# Mutating a helical minibinder against a plant thioredoxin

The target is a thioredoxin from Pentapetalae, one of a family of small proteins that carry out thiol-disulfide exchange.

Target sequence: MIYGGYDPGPSNVVIIKSEEGFKSEFSKVKDGSLPAIFYFTAVWCGPCRLISPIIGQLSQKYPHVTTYKIDIDEEDLGKTLSELNITSVPTFHFFQNGKRAAEVVGADVERLKSTMEKLY

Starting 88-residue minibinder: SEIIELLKEYIEELKEVLEEGPEVTPEEMIKQLKGLKELVKEDDDDEVLELILDAMIEEFAEMDDEEFKDVIPIQIDLLEDYIEKNSQ

A model of the two together, with the target as the first chain:
Amino acid sequence: MIYGGYDPGPSNVVIIKSEEGFKSEFSKVKDGSLPAIFYFTAVWCGPCRLISPIIGQLSQKYPHVTTYKIDIDEEDLGKTLSELNITSVPTFHFFQNGKRAAEVVGADVERLKSTMEKLY
Amino acid sequence: SEIIELLKEYIEELKEVLEEGPEVTPEEMIKQLKGLKELVKEDDDDEVLELILDAMIEEFAEMDDEEFKDVIPIQIDLLEDYIEKNSQ
């Protein structure tokens, strides 16, 4: 596990690993109406390996939009993940104005890019 | 277009690597991808393809000779989807 003072990746991508972290960030999205993307992934997800750098590059074009990366097998998020009922990865939930404005399921790069252009 | 035909040729090479085993290295595949990327940059109207090619190059660069074949079907699927959406 890496804790560090180095920059491991794109500046707009934040990894959420705990219920407390999720609640803190989600309140900004819901109550503060901050635009955000929730990217659900898993280590066993082959397509996620290719889509992760792509969402990282795309997120840099919208520095005001944070992309939260969530591993669906993360044990410390069990309650949240069970409530969201994410059945496939990758899945992207796009939030705007305190609401989920769109969803992209699967490694659909064209739809990912066009959805971000439409919303943000 | 010429880029679409080059992608089809690359896909055929990926399929051959899957079927015939390790006669091609990830370094050789990266070289082909970088060539495709340079051609796409000259056309300069396809950010999606540039994103895809960059991701594929990074993936192969992180893998050893055994691991890289595991991602080939995924790369094929992604490129075939791109071709389908951009052949009209």
């Amino acid at each position: 596990m890496i804790y560090g003072g180095y920059d491991p990746g794109p500046s707009n991508v934040v990894i959420i690993k705990s219920e407390e972290g999720f609640k803190s960030e989600f309140s900004k999205v819901k109550d503060g109406s901050l635009p955000a993307i929730f990217y659900f992934t898993a280590v066993w997800c082959g397509p996620c390996r290719l889509i992760s750098p792509i969402i990282g590059q795309l997120s840099q074009k919208y520095p005001h939009v944070t992309t939260y990366k969530i591993d669906i097998d993360e044990e410390d998020l069990g309650k949240t993940l069970s409530e969201l009922n994410i059945t496939s990865v990758p899945t992207f939930h796009f939030f705007q104005n305190g609401k989920r404005a769109a969803e992209v399921v699967g490694a659909d790069v064209e739809r990912l890019k066009s959805t971000m252009e439409k919303l943000y | 277009s010429e880029i679409i035909e080059l992608l089809k040729e690359y896909i055929e090479e990926l399929k051959e690597v899957l079927e015939e085993g390790p006669e091609v290295t990830p370094e050789e595949m990266i070289k082909q991808l970088k060539g495709l990327k340079e051609l796409v940059k000259e056309d300069d109207d396809d950010e999606v393809l540039e994103l895809i090619l960059d991701a594929m190059i990074e993936e192969f660069a992180e893998m050893d000779d055994e691991e890289f074949k595991d991602v080939i079907p995924i790369q094929i699927d992604l490129l075939e989807d791109y071709i389908e959406k951009n052949s009209q």

The site is mostly helical. Target P47, L50, I51, P53, I54, L58, A107 and V109 offer nonpolar surface, while target R49, K61, D108, E110 and K113 supply charges. The binder faces them with helices 3 and 4. All structures here are predicted, and the binding outcomes are computed from them, not measured.

## 1. L78F and D81Q

In binder helix 4, L78 rests on target L50, and D81 sits near the similarly charged target D108. The pair of mutations is predicted to improve binding greatly, and both are carried forward.

F78 keeps the contact with target L50 and also reaches target P47, A107 and V109, while Q81 only grazes target A107. Elsewhere, binder E67 gains a salt bridge to target R49. Broader nonpolar coverage and relief of charge repulsion may both contribute.

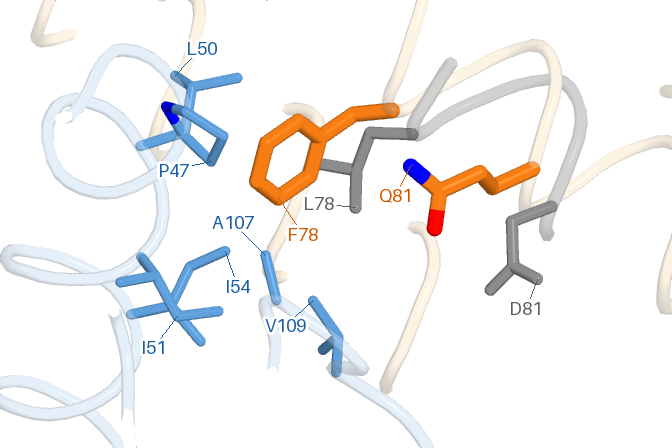
L78F and D81Q, with old side chains in gray, new ones in orange, and target residues including P47, L50, A107 and V109 in blue. Dashes in these pictures mark polar contacts in a single prediction; only those that persist from model to model count as bonds in the text.

## 2. P22I and K85R

Binder P22 lies in a loop with no lasting target contact, and K85 in helix 4 forms a salt bridge with target D108. The variant is predicted to be harmless but no better, so it is not kept.

R85 preserves the bridge and leans against target E110, while I22 stays off the interface. The added contact brings no evident gain in this background.

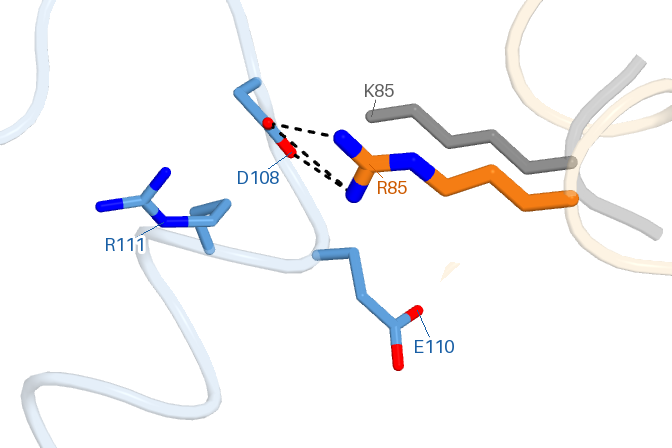
K85R beside target D108, E110 and R111.

## 3. L51N, E59Y and I74Q

In binder helix 3, L51 lies against target I54 and L58, while E59 pairs with target R49 and touches target L50. Binder I74, in helix 4, meets target G46, R49 and L50. This variant is expected to be a much weaker binder and is dropped.

No reliable binding arrangement emerges. Putting a polar amide at position 51 plausibly costs hydrophobic packing, but the three effects cannot be separated.

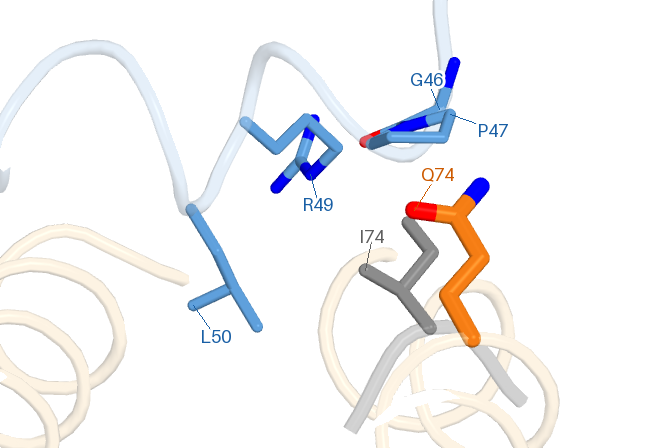
I74Q near target G46, P47, R49 and L50, with the variant overlaid on the earlier design's pose.

## 4. E5D, L51E and E59V

Binder E5, in helix 1, has no steady partner on the target. L51 covers target I54 and L58, and E59 contacts target R49 and L50. Together the mutations are predicted to impair binding severely, and none is retained.

The binder cannot be placed with confidence. A likely problem is E51, since burying a carboxylate against nonpolar side chains strips away its water without compensation.

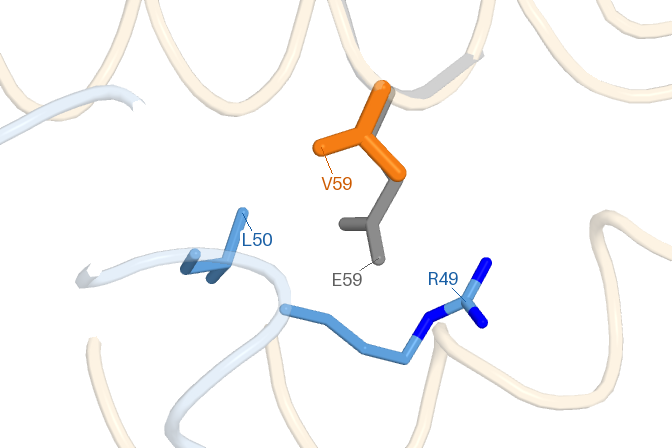
E59V beside target R49 and L50, with the variant superimposed on the earlier design's pose.

## 5. E47K, M63K and I74L

Binder E47, in helix 3, bridges to target K61 and K113, though it also lies near target E117. Loop residue M63 brushes target R49, and I74 contacts target G46, R49 and L50. The result is a far poorer predicted binder and is set aside.

Its position on the target is uncertain. Both new lysines would face positive target residues, so repulsion and lost salt bridges are reasonable suspects.

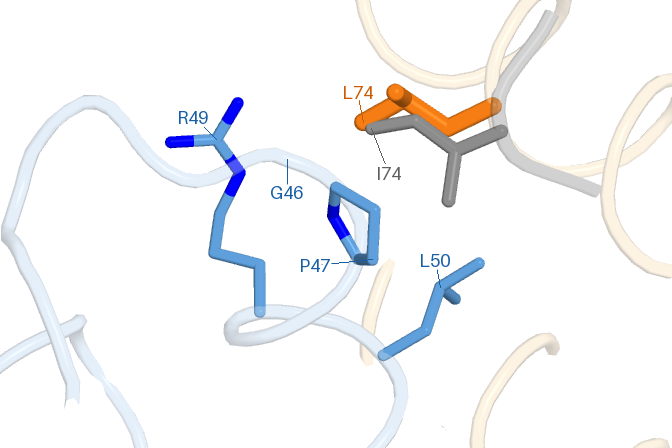
I74L among target G46, P47, R49 and L50.

## 6. I74Q, F78V and K85N

All three mutations fall in binder helix 4. I74 touches target G46, R49 and L50; F78 spans target P47, L50, A107 and V109; and K85 pairs with target D108. The combination is predicted to be very harmful and is discarded.

There is no dependable complex to inspect. Shrinking the ring, removing a charge and altering position 74 may loosen too much of this helix's contact at once.

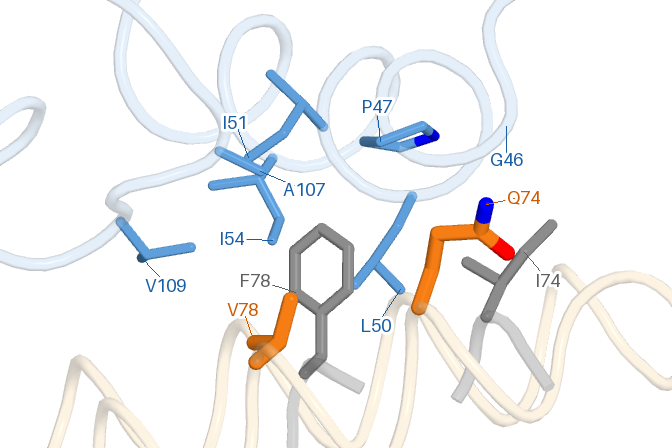
F78V and I74Q with target residues including G46, P47, L50 and V109.

## 7. D46G, E59K and E67Q

Binder loop residue D46 makes no stable target contact, whereas E59 and helix 4 residue E67 both form salt bridges with target R49. A much weaker binder is expected, so the best design so far stands.

The prediction settles on no trustworthy placement. Target R49 would lose both acidic partners and face a lysine, which may explain the decline.

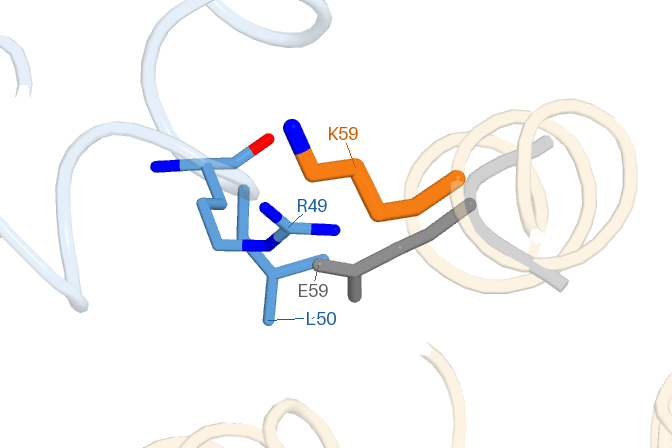
E59K near target R49 and L50, with the variant laid over the earlier design's pose.

## 8. F78L and K85R

Binder F78, which covers target P47, L50, A107 and V109, reverts to leucine, and K85, the partner of target D108, becomes arginine. These mutations are predicted to impair binding and are not adopted.

L78 reaches only target L50, although R85 bridges to both target D108 and E110. Since K85R appears harmless in variant 2, the change at position 78 is the likelier cause.

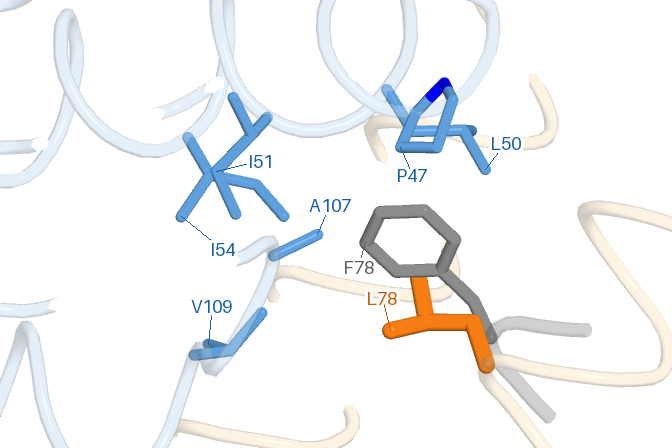
F78L against target P47, L50, I51, I54, A107 and V109.

## 9. E67F, I74T and F78W

Along binder helix 4, E67 pairs with target R49, I74 meets target G46, R49 and L50, and F78 lies across target P47, L50, A107 and V109. The variant is a much poorer predicted binder and goes no further.

Its contacts cannot be assigned reliably. Tryptophan may be too bulky for the space phenylalanine occupies, but either accompanying mutation could also be responsible.

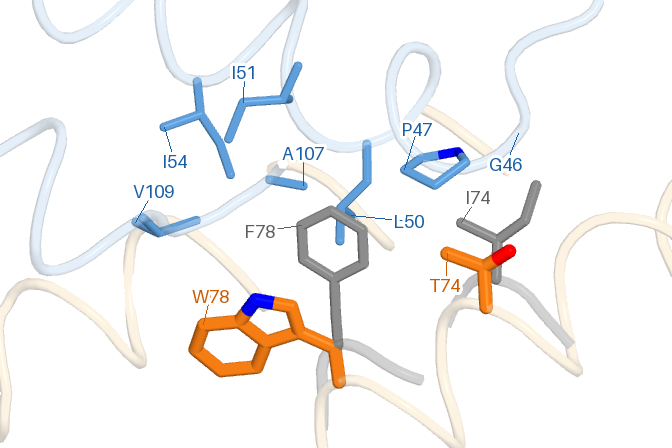
F78W and I74T with target residues including G46, P47, L50 and A107.

## 10. M56A, E59V and I74N

Binder M56, in helix 3, touches target L50, as do E59 and I74. E59 also bridges to target R49, and I74 contacts target G46 and R49. This set is predicted to be helpful, and all three mutations join the best design so far.

A56 barely reaches target L50, V59 settles against target L50 and P53, and N74 lies on target G46 and P47. Binder V71 now meets target L50, while E67 loses its bridge to target R49. The smaller side chains at 56 and 59 may let the helices fit better around target L50, and salt bridges to target R49 appear dispensable. Tolerance of E59V here also points toward L51E as the trouble in variant 4.

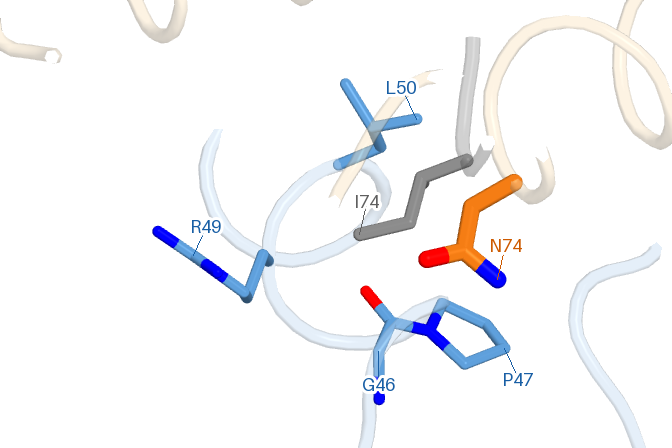
I74N beside target G46, P47, R49 and L50.

## 11. L6A, V40S and K85R

Binder L6 in helix 1 and V40 in helix 2 have no persistent target contacts. K85 pairs with target D108 and now touches target E110. The variant is expected to be a stronger binder, and all three mutations are carried forward.

R85 forms salt bridges with both target acids, a role that suits its broad guanidinium group. A6 and S40 remain off the interface, and binder V71 shifts from target L50 to R49. Because K85R brings no clear gain in variant 2, the benefit may depend on the new background or on indirect effects of the other mutations.

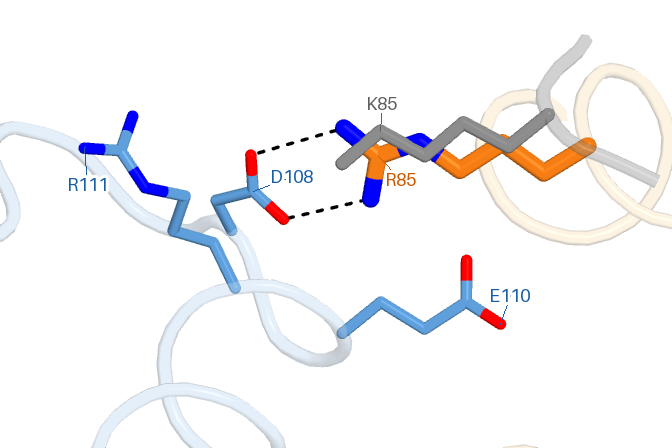
K85R with target D108, E110 and R111.

## 12. E47D, L51Q and R85Q

Binder E47 pairs with target K61 and K113, L51 rests on target I54, Q57 and L58, and R85 bridges to target D108 and E110. Changing all three is predicted to impair binding sharply, and the variant is rejected.

No convincing docked arrangement is found. A shorter acid, a polar replacement for leucine and a lost positive charge could each weaken a different part of the interface.

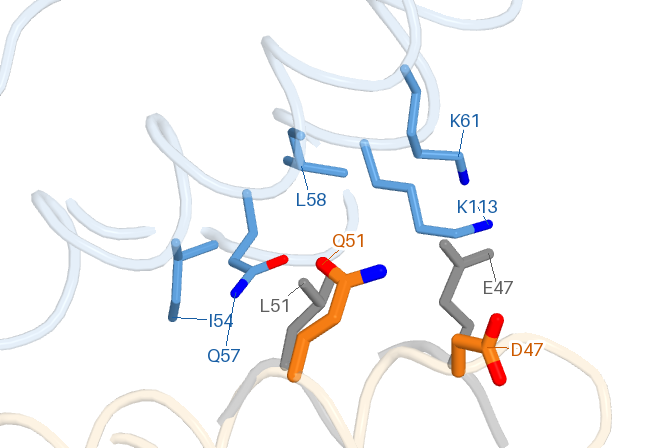
L51Q and E47D near target I54, Q57, L58, K61 and K113, with the variant overlaid on the earlier design's pose.

## 13. I52Y, V71I and F78T

Binder I52 in helix 3 contacts target V109, and V71 in helix 4 contacts target R49. F78 by now covers target P47, L50, I51, I54, A107 and V109. The mutations are predicted to be very harmful and are left behind.

Y52 lies against target L50 instead of V109, and neither I71 nor T78 holds a steady contact. A bulky residue at 52, combined with lost helix 4 packing, may disturb how the binder sits.

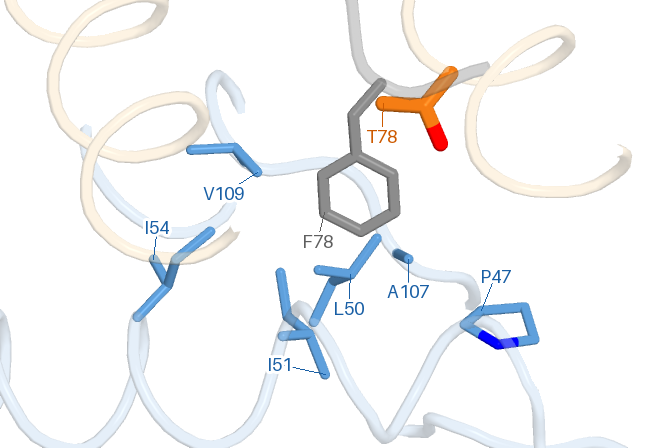
F78T facing target P47, L50, I51, I54, A107 and V109.

## 14. I52W and V71A

Binder I52, on target V109, grows to tryptophan, while V71, on target R49, shrinks to alanine. This gives a poorer predicted binder, and the best design so far is unchanged.

W52 meets target L50, A71 loses touch with the target, and binder F78 gives up target P47 and L50. As in variant 13, a large aromatic at 52 seems to disrupt nearby packing, although position 71 changes in both cases.

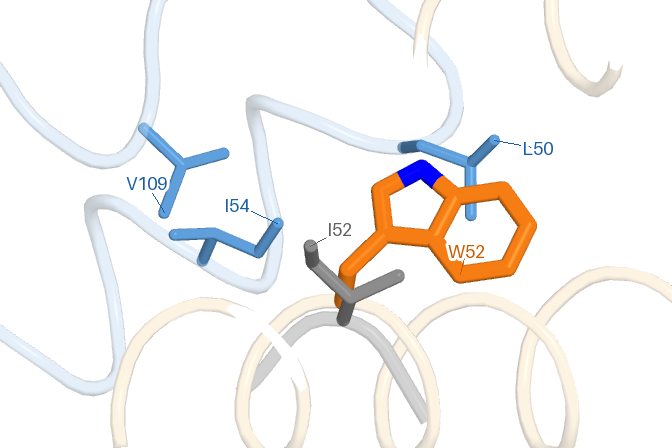
I52W near target L50, I54 and V109.

## 15. V59L and N86P

Binder V59 sits against target L50, and N86, at the end of helix 4, skims target E110. The variant is expected to be a weaker binder and is not kept.

L59 reaches target R49, L50 and P53, but P86 makes no steady contact, and binder R85 loses its bridge to target D108. Proline lacks a backbone amide hydrogen and may distort the helix end, though the larger residue at 59 could also shift the fit.

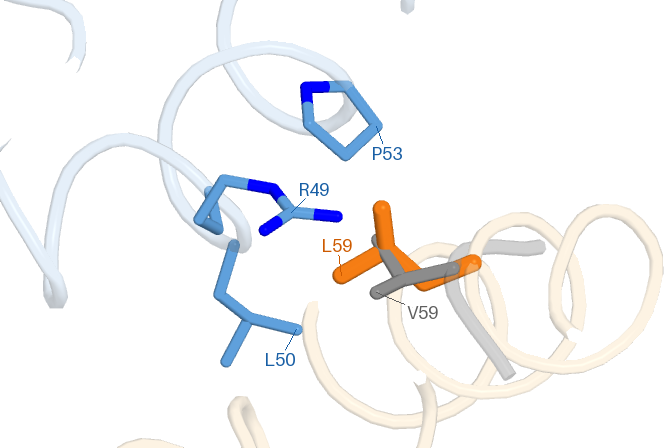
V59L beside target R49, L50 and P53.

## 16. E58R and V71L

Binder E58, in helix 3, only brushes target P53, and V71 touches target R49. Predicted binding is essentially unchanged, so neither mutation is adopted.

R58 remains marginal. L71 adds contact with target G46, while binder F78 loses target I54. Both mutated positions seem to have some latitude.

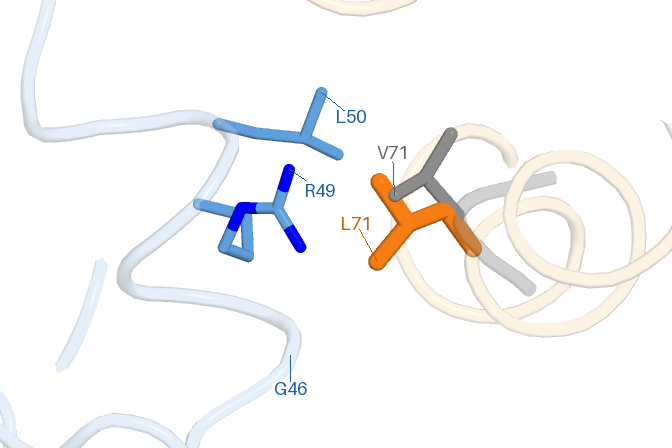
V71L near target G46, R49 and L50.

## 17. Q75N and F78D

In binder helix 4, Q75 grazes target L50, while F78 spreads over target P47, L50, I51, I54, A107 and V109. The pair is predicted to be harmless, with no real gain, and is not carried forward.

N75 still grazes target L50, and D78 makes only faint contact with target L50 and A107. Binder L51 picks up target V109, and V71 picks up target L50. These gains may compensate in part, but the contacts do not explain why replacing the ring with a charge costs so little.

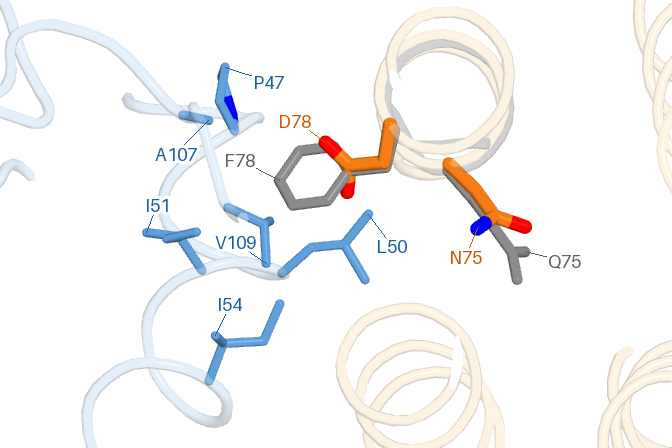
F78D and Q75N with target P47, L50, I51, I54, A107 and V109.

## The resulting design

The overall best is variant 11, a far better predicted binder than the start, with a confidently modelled interface. It carries L6A, V40S, M56A, E59V, I74N, L78F, D81Q and K85R.

Final sequence: SEIIEALKEYIEELKEVLEEGPEVTPEEMIKQLKGLKELSKEDDDDEVLELILDAAIEVFAEMDDEEFKDVIPNQIDFLEQYIERNSQ

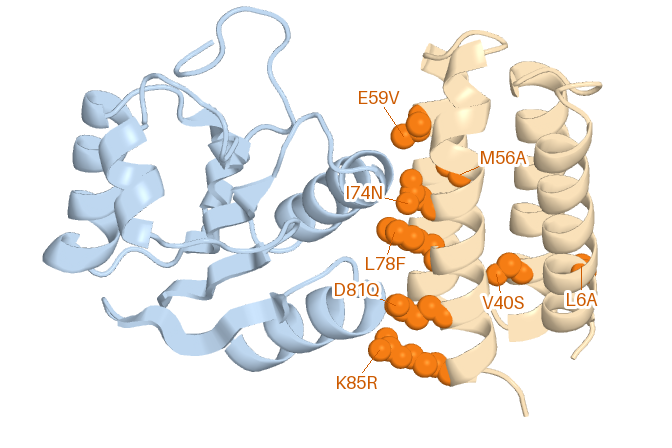
The final complex, with the target in pale blue, the binder in pale orange, and side chains that differ from the start as orange spheres.

## What this target wants from a binder

The predictions favor an aliphatic face on binder helix 3: V48 and I52 against target V109, L51 against target I54 and L58, A55 against target P53 and I54, and V59 against target L50. On helix 4, they favor phenylalanine over leucine at 78 for covering the nonpolar patch, though the tolerated aspartate suggests the ring is not indispensable. Valine or leucine suits binder position 71 beside target R49, and asparagine fits at 74 against target G46 and P47, at least alongside A56 and V59.

Around this core, the favored design matches charges. Binder E47 faces target K61 and K113, binder R85 faces target D108 and E110, and neutral Q81 replaces an acid near target D108.

Because the mutations come in groups, the cautions are inferences. The predictions disfavor variants with polar residues at binder position 51, large aromatics at 52, lysine at 47 or 59 opposite the target's positive charges, or proline at 86.